Nanobody edits against an ABM domain-containing protein: guess first, then read on

The target is ABM domain-containing protein, and the binder is a nanobody; residues are numbered sequentially along each chain.

Target sequence: MDGTGRIGRLMMMRAQPGRGSELADALVRVAEGLRGFPGCELYLVSQDRSAPDTVRVTEVWADEAAAQAALAAPAADSTAPSVNDVLAMLAGPPERVDVVPLGGVGAGDAGR
Starting binder sequence: EVQLVESGGGLVQAGGSLRLSCVASGITPTVQLYAWYRQPPGNERDWVATILGGFIKYADSVKGRFTVSRDNAKNTLYLQMNSLEPEDTATYYCWDFNNNIWGQGTLVTVSS

Co-folded model of the target and the binder:
């Protein structure tokens, strides 16, 4: 790595049959709870148009420590879904691909 | 620094039992999601079971036969496999979601 420290994650989550929109809504609420969270640069939730029970999250974090802190943080309030609430909707564990963020519009620029 | 080492694989006759271990070393975050996967010879890696805190979920093909447990003092995840069938033959891997790290696997062969 060139020493930027910035990390990206491409997450794919398969909901139990028929629960894709419920999962997507829960993940959007998780994303809303990350507003202003230190080091969270992007947390974009997308539902697969051809497979509605598949939900994808694109994440960019300032560094690994920020991402770990977010995972360990308590739920924002009593109405926000917990990690356990999200996992209960899944047909299996999340799939994760770690990537190097190179840039783009809306998540910080490459090298800027 | 974080590593996972699986052990306990071997040759067993159908109907038999094995207990697999996955020992984690390195930094342990507050919220830990671990999973067991298996890769049958010549096939893709398949999900087996997930553990997060006290929440456990199993693939349908192993429910009632496999049990996941954890010993936090030893940083060890266990997979107890009972009533083994030839189709359970695979290399078994543990996966640490938080660090996105896989072990090297342990081979289980179930003879008919």
């Amino acid at each position: 790595m060139d020493g930027t420290g910035r990390i990206g994650r491409l997450m794919m989550m398969r909901a139990q049959p028929g629960r894709g929109s419920e999962l997507a809504d829960a993940l959007v609420r998780v994303a809303e709870g990350l507003r202003g969270f230190p080091g969270c640069e992007l947390y974009l939730v997308s539902q697969d148009r051809s497979a509605p029970d598949t939900v994808r999250v694109t994440e960019v974090w300032a560094d690994e420590a920020a991402a770990q802190a977010a995972l360990a943080a308590p739920a924002a309030d009593s109405t926000a879904p917990s990690v356990n609430d999200v996992l209960a909707m899944l047909a299996g564990p999340p799939e994760r691909v770690d990537v190097v963020p190179l840039g783009g519009v809306g998540a910080g620029d490459a090298g800027r | 620094e974080v590593q996972l080492v699986e052990s306990g694989g071997g040759l067993v006759q159908a109907g038999g039992s094995l207990r697999l271990s996955c020992v984690a070393s390195g930094i342990t975050p507050t919220v830990q999601l671990y999973a067991w996967y298996r890769q049958p010879p010549g096939n893709e890696r398949d999900w087996v079971a997930t553990i997060l805190g006290g929440f456990i979920k199993y693939a349908d093909s192993v429910k009632g036969r496999f049990t996941v447990s954890r010993d936090n003092a030893k940083n060890t995840l266990y997979l107890q496999m009972n009533s083994l069938e030839p189709e359970d033959t695979a290399t078994y891997y543990c996966w640490d979601f938080n660090n996105n790290i896989w072990g090297q696997g342990t081979l289980v062969t179930v003879s008919s």

Every gain, loss and null effect described here is a computational estimate, as are the structures themselves; nothing was measured.

Round 1 makes the edit P29->V in CDR1, the first of the binder's three variable loops. The reference, meaning the best design so far, is the starting binder. Its P29 makes no steady contact with the target. If the P29->V variant were made, would it lose grip on the target?

Prediction: Yes, its grip would loosen. The model finds no placement of V29 that it trusts, so there are no new contacts to read. Since P29 touches nothing, a lost contact can't be the cause; perhaps the loop misses proline's rigid ring, which valine lacks. The reference is unchanged.

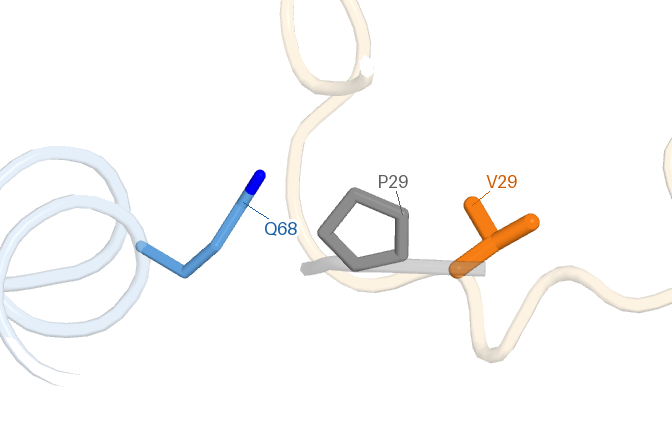
P29->V, with the old side chain in gray, the new one in orange and the target's Q68 in blue, the variant being laid onto the earlier design's pose. The close-ups each come from a single predicted structure, whose polar contacts are dashed; the discussion ignores those that don't recur across predictions.

Round 2 stays in CDR1 with L33->W. In the reference, the binder's L33 rests against the target's L87, on a helix, and P94, in a loop. When comparing with the reference, could you kindly tell me if the L33->W version has improved binding to the target?

Prediction: No, binding has declined. Again the model can't settle on a reliable pose, so W33's contacts are unknown. Tryptophan is apolar enough for this greasy spot but much larger than leucine, so crowding is a plausible reason. The reference is unchanged.

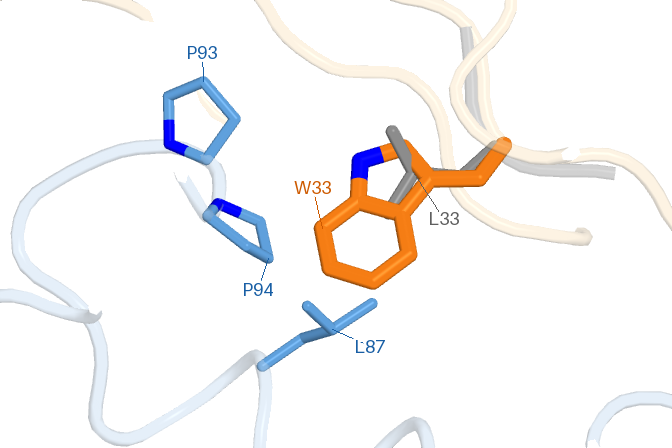
L33->W beside the target's L87, P93 and P94, with the variant laid onto the earlier design's pose.

Round 3 makes two edits together in CDR2, the second variable loop: G54->D and K57->Q. In the reference, G54 has no steady contact, while the side chain of K57 hydrogen-bonds to the backbone of the target's L90. Any binding penalty from G54->D plus K57->Q?

Prediction: None; it's a bonus, and a large one. Yet the listed contacts hardly move. D54 still has no steady partner, and Q57 keeps the hydrogen bond to the backbone of L90, as an uncharged polar side chain can. The contacts therefore don't explain the size of the gain, and it can't be assigned to either edit alone. The double variant becomes the new reference.

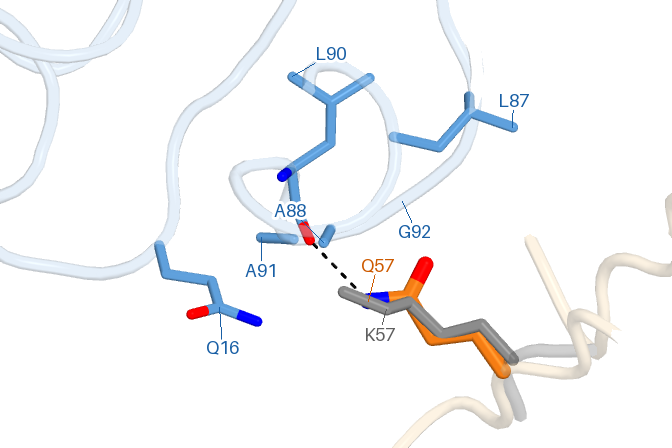
K57->Q near the target's Q16, L87, L90 and G92.

Round 4 moves to CDR3, the third variable loop, with N99->S. In the reference, N99 only grazes the target's Q68. True or false: N99->S would boost the binder's affinity for the target.

Prediction: True, affinity goes up, by a plain margin. S99 itself does little, now brushing the target's R96 instead. The clearer change is next door, where the side chain of the binder's N98 gains a hydrogen bond to Q68. Serine is smaller than asparagine, which may leave N98 more room to make that contact. The edit is kept, and the reference now carries D54, Q57 and S99.

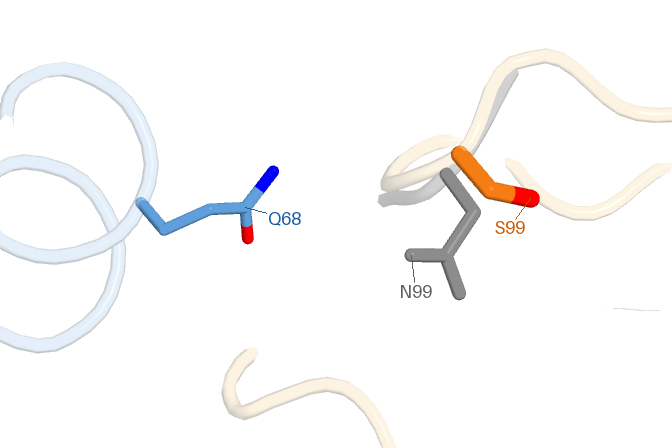
N99->S beside the target's Q68.

Round 5 pairs T50->P, in CDR2, with F97->M, in CDR3. In the reference, T50 just reaches the target's P93. F97 lies against the target's M11, L71 and P94, and its backbone hydrogen-bonds to R96. If the T50->P plus F97->M variant were made, would it lose grip on the target?

Prediction: No, its grip stays about the same. P50 now sits firmly on P93. M97 keeps P94 and the backbone hydrogen bond to R96 but gives up M11 and L71. Elsewhere, the binder's D54 gains a hydrogen bond to the target's N84, F55 gains packing on N84, and Q57 gains a bond to the backbone of G92. Against that, V31 lets go of L71, F55 of L87, and N98 of its bond to Q68. Gains and losses may roughly cancel, methionine being apolar like phenylalanine, but the pair hides what each edit does. The reference is unchanged.

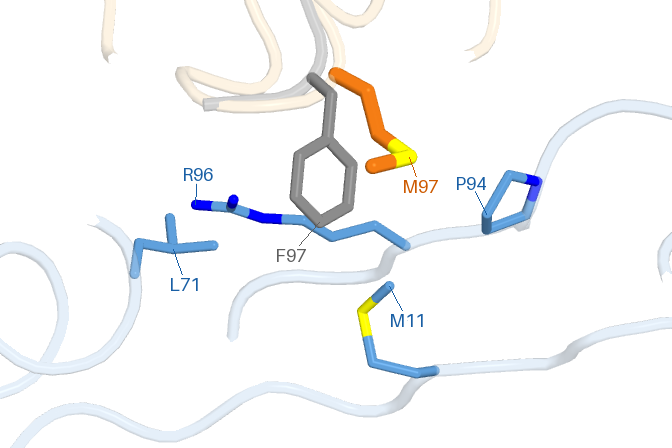
F97->M among the target's M11, L71, P94 and R96.

Round 6 returns to CDR1 with P29->L and T30->S. In the reference, P29 has no steady contact, and T30 rests on the target's A72. When comparing with the reference, could you kindly tell me if the P29->L plus T30->S version has improved binding to the target?

Prediction: No, binding has declined. L29 finds no steady partner, S30 loses A72, and the neighboring V31 loses its packing on L71. Like valine in round 1, leucine lacks proline's ring, so a disturbed loop is again possible, but this pair alone can't say which edit is to blame. The reference is unchanged.

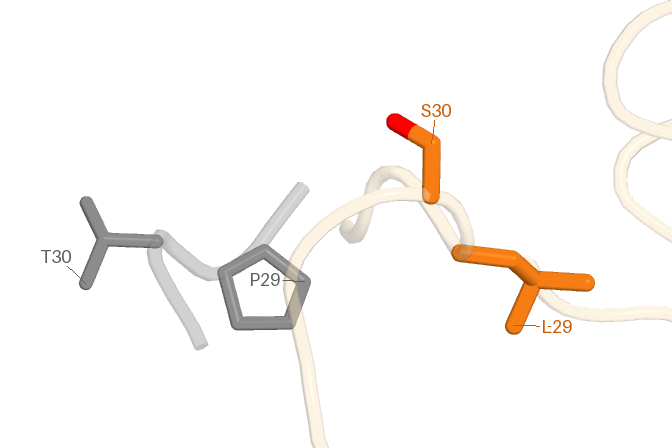
P29->L and T30->S, with the old binder laid onto the new pose and no target residue close enough to be drawn.

Round 7 makes the edit L33->A in CDR1. In the current reference, L33 packs against the target's L87. Any binding penalty from L33->A?

Prediction: Yes, a penalty, and a large one. The model offers no trustworthy pose for A33. Alanine is apolar but short, so it probably leaves much of leucine's contact surface unfilled. Set beside tryptophan in round 2, this suggests that both size and greasiness count here. The reference is unchanged.

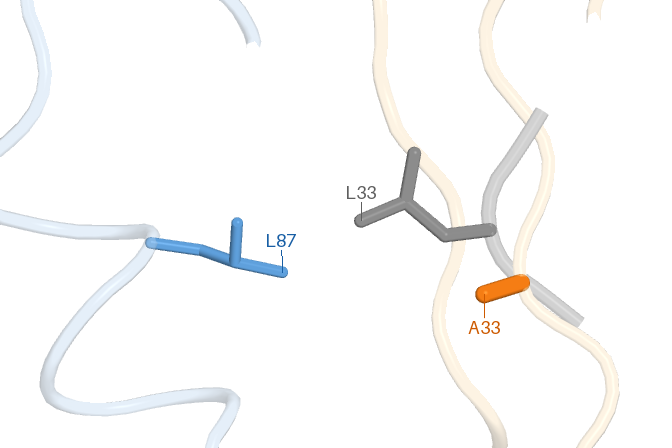
L33->A beside the target's L87.

Round 8 tests F97->N in CDR3, this time with no companion edit. F97 packs on the target's M11, L71 and P94, and its backbone hydrogen-bonds to R96. True or false: F97->N would boost the binder's affinity for the target.

Prediction: False; affinity goes down, and far down. N97 keeps the backbone hydrogen bond to R96, but all of the side chain's packing is gone, and V31 also loses L71. Asparagine is small and polar, a poor replacement for a large aromatic ring among apolar neighbors. The backbone bond alone evidently doesn't rescue the design. The reference is unchanged.

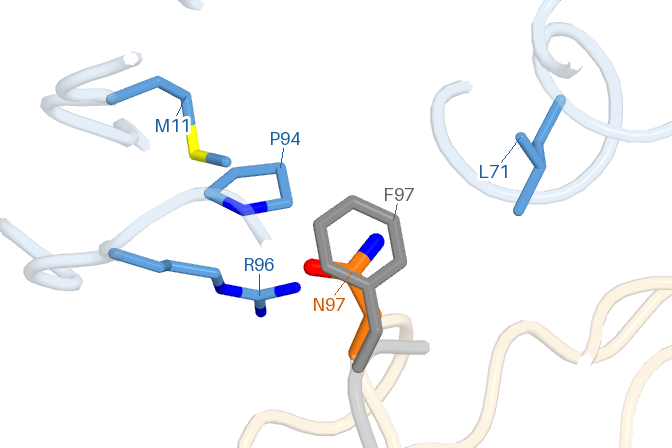
F97->N among the target's M11, L71, P94 and R96.

Round 9 makes T30->S by itself, in CDR1. T30 packs on the target's A72. If the T30->S variant were made, would it lose grip on the target?

Prediction: No, its grip stays about the same. S30 still packs on A72 and adds a hydrogen bond to the target's Q68, with no visible payoff. Serine and threonine are both small and carry a hydroxyl, so a mild effect is unsurprising. This also sheds light on round 6, which started from the same reference: T30->S alone costs nothing there, so suspicion falls on P29->L, or on the two in combination. The reference is unchanged.

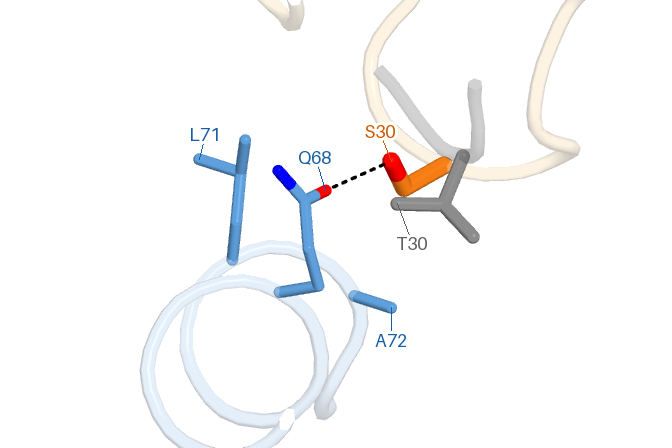
T30->S near the target's Q68, L71 and A72.

Round 10 makes the edit L52->H in CDR2. L52 packs on the target's V83 and L87, both on a helix. When comparing with the reference, could you kindly tell me if the L52->H version has improved binding to the target?

Prediction: Yes, binding has improved, by a plain margin. H52 keeps the packing on V83 and L87 and adds a hydrogen bond to the target's N84, while the binder's F55 also gains packing on N84. Histidine has both a flat ring and polar nitrogens, which plausibly suits a spot where apolar and polar residues lie side by side. The edit is kept, and the reference now carries H52, D54, Q57 and S99.

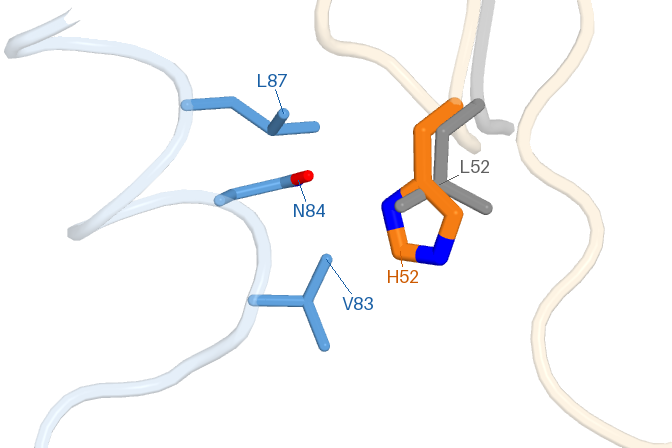
L52->H beside the target's V83, N84 and L87.

Round 11 pairs T28->D and Q32->N, both in CDR1. Neither T28 nor Q32 has a steady contact with the target. Any binding penalty from T28->D plus Q32->N?

Prediction: None, and no bonus either. D28 and N32 also lack steady contacts. Side chains that don't meet the target would be expected to matter little, though a pair could conceal two small opposing effects. The reference is unchanged.

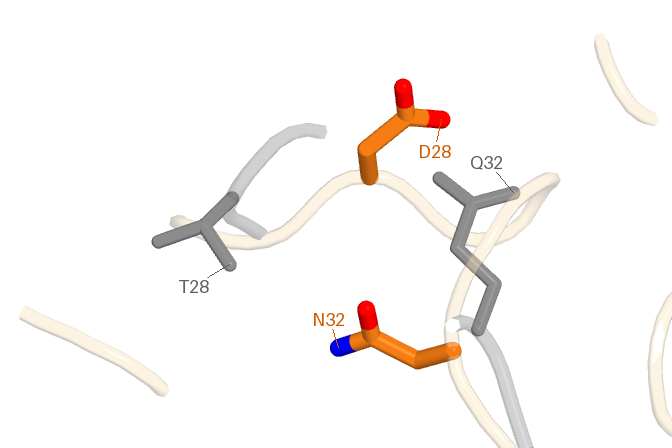
T28->D and Q32->N, with the old binder laid onto the new pose and no target residue close enough to be drawn.

Round 12 combines T30->S with Q32->N, again in CDR1. T30 packs on the target's A72, and Q32 touches nothing steadily. True or false: T30->S plus Q32->N would boost the binder's affinity for the target.

Prediction: False; affinity stays about level. This time S30 has no steady contact, N32 has none either, and the binder's N100, over in CDR3, loses its packing on the target's D98. That the ranking holds anyway suggests that the contact between residue 30 and A72 is worth little. The reference is unchanged.

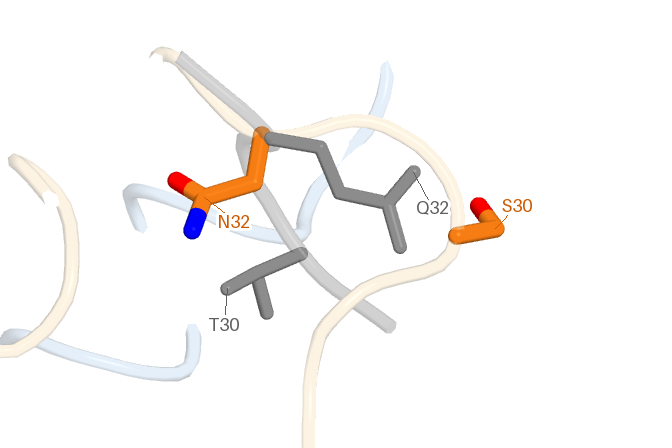
T30->S and Q32->N, with the old binder laid onto the new pose and no target residue close enough to be drawn.

Round 13 joins A35->H, in CDR1, with N98->H, in CDR3. A35 merely skims the target's P93. N98 hydrogen-bonds to Q68 through its side chain and to R96 through its backbone. If the A35->H plus N98->H variant were made, would it lose grip on the target?

Prediction: Yes, its grip would loosen. H35 now packs on P93, and H98 packs on L71 while keeping the backbone bond to R96, but the bond to Q68 disappears. Losing that polar contact may contribute, as may the bulk of two added rings; the pair doesn't separate them. The reference is unchanged.

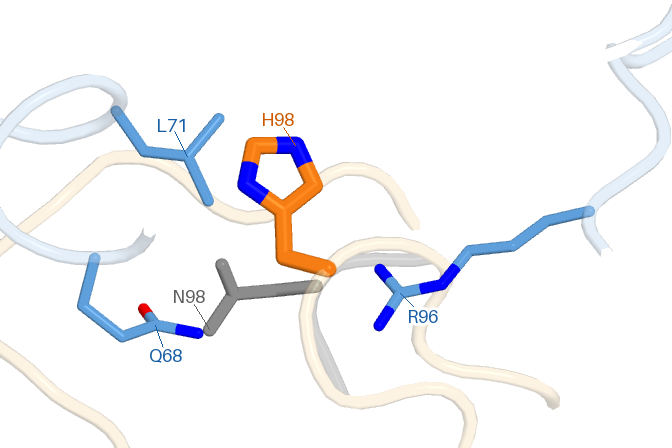
N98->H beside the target's Q68, L71 and R96.

Round 14 makes the edit V31->T in CDR1. V31 packs on the target's L71. When comparing with the reference, could you kindly tell me if the V31->T version has improved binding to the target?

Prediction: No, binding is roughly on a par. T31 has no steady contact, so the packing on L71 is lost at no visible cost. Threonine is close to valine in size but more polar, which may explain the lost contact; the contact itself seems to be a minor one. The reference is unchanged.

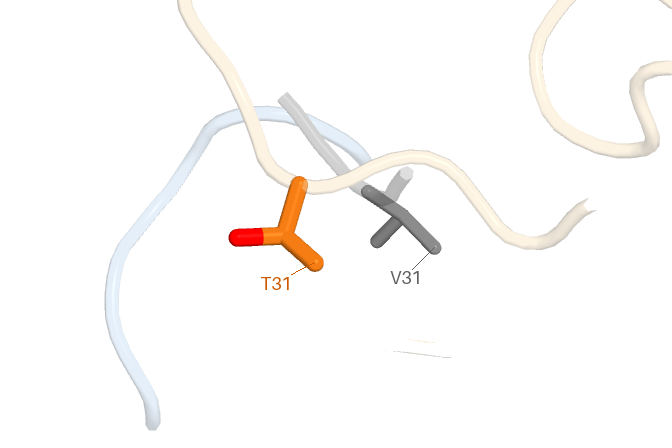
V31->T, with the old binder laid onto the new pose and no target residue close enough to be drawn.

Round 15 revisits CDR2 with H52->Y. H52 packs on the target's V83 and L87 and hydrogen-bonds to N84. Any binding penalty from H52->Y?

Prediction: None to speak of, and no bonus either. Y52 packs on V83, N84 and L87, but the hydrogen bond to N84 is gone, and F55 loses its packing on N84. Tyrosine's larger aromatic ring may make up in packing what is lost in hydrogen bonding. The reference is unchanged.

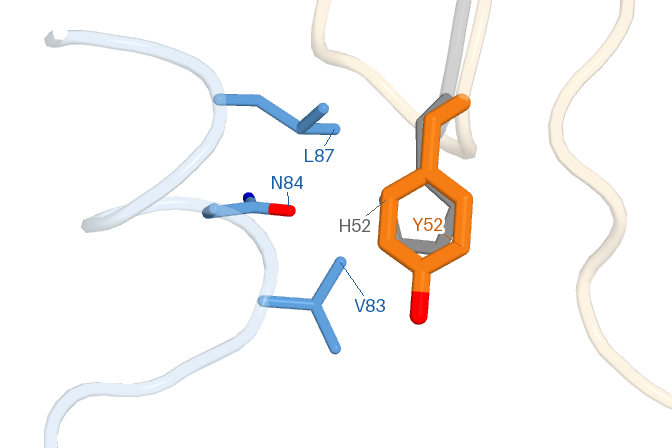
H52->Y beside the target's V83, N84 and L87.

Round 16 makes the edit F55->Y, also in CDR2. F55 packs on the target's N84, L87 and A88. True or false: F55->Y would boost the binder's affinity for the target.

Prediction: False; affinity goes down, by a plain margin. Y55 packs on the same three residues, so the contact list doesn't explain the drop. The only chemical difference is an added hydroxyl, and placing a polar group against largely apolar neighbors may carry a cost. The reference is unchanged.

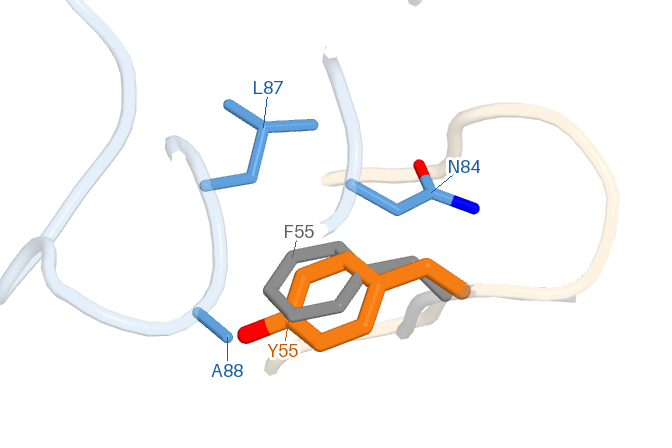
F55->Y beside the target's N84, L87 and A88.

Round 17 comes back to CDR1 with L33->K. L33 packs on the target's L87. If the L33->K variant were made, would it lose grip on the target?

Prediction: Yes, its grip would loosen, and by a lot. No dependable pose emerges for K33. Lysine is long enough but carries a positive charge, which is ill suited to packing against a leucine. The reference is unchanged.

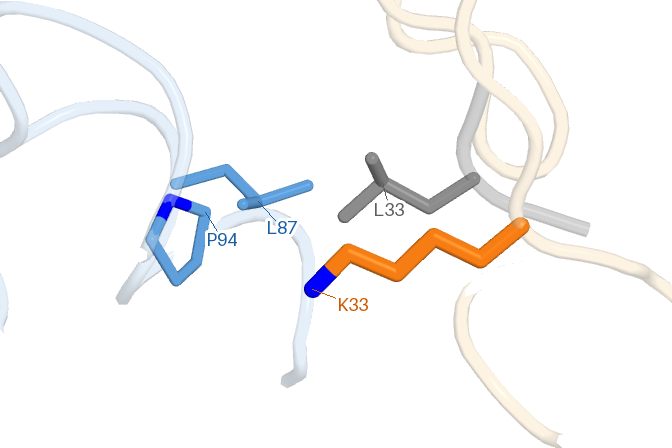
L33->K beside the target's L87 and P94.

Round 18 pairs T30->S, in CDR1, with Q57->K, in CDR2. T30 packs on the target's A72, and the side chain of Q57 hydrogen-bonds to the backbone of L90. When comparing with the reference, could you kindly tell me if the T30->S plus Q57->K version has improved binding to the target?

Prediction: No, binding is about on a par. S30 loses its steady contact, while K57 keeps the bond to the backbone of L90. Both lysine and glutamine are long and polar, so either can plausibly fill this role. That hints that G54->D mattered more than K57->Q in round 3, though no variant tests G54->D alone. The reference is unchanged.

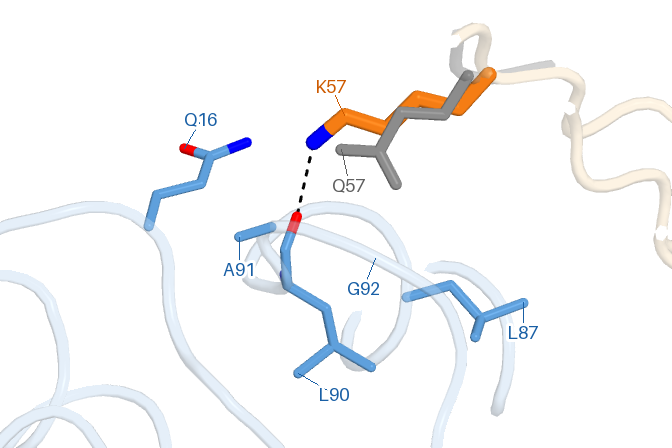
Q57->K near the target's Q16, L87, L90 and G92.

The best design overall is therefore the one that stood after round 10. It differs from the starting binder by L52->H, G54->D, K57->Q and N99->S, and it is predicted to bind far better than that start.

Final binder sequence: EVQLVESGGGLVQAGGSLRLSCVASGITPTVQLYAWYRQPPGNERDWVATIHGDFIQYADSVKGRFTVSRDNAKNTLYLQMNSLEPEDTATYYCWDFNSNIWGQGTLVTVSS

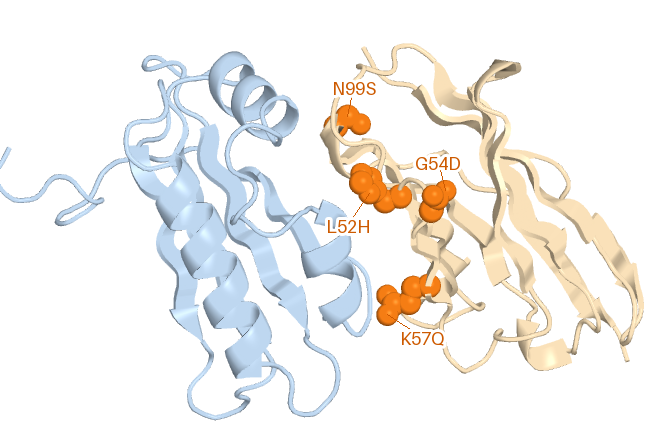
The whole final complex, with the target in pale blue, the binder in pale orange, and the side chains that differ from the start as orange spheres.

What does this target want from a binder? The predictions favor an apolar core. Position 33 should hold a mid-sized apolar side chain against the target's L87: leucine outranks tryptophan, alanine and lysine. Position 97 needs a sizable apolar side chain near M11 and P94. Phenylalanine serves well and asparagine fails badly, while methionine looks tolerable, though it was tried only alongside T50->P. Position 55 favors phenylalanine over tyrosine against N84, L87 and A88.

Around that core, polar groups help where they have partners. Position 52 suits a ring that can pack on V83 and L87 and also meet N84; histidine beats leucine, and tyrosine roughly matches histidine, so the hydrogen bond to N84 is not clearly essential. Position 57 wants a long polar side chain that reaches the backbone of L90, whether glutamine or lysine. At position 98, asparagine is the safer choice for its bond to Q68, though histidine was tried only together with A35->H. Serine is favored at 99, and aspartate at 54 belongs to a strongly favored pair, for reasons the contacts don't show.

Proline at 29 is worth keeping even though it touches nothing: valine ranks worse, and so does leucine, the latter paired with T30->S. Positions 30 and 31 tolerate the small changes tried, as do 28 and 32 in the pairs tested. The things to avoid are a charge, excess bulk or a stub at 33, a small polar side chain at 97, and the assumption that a residue without contacts is free to change.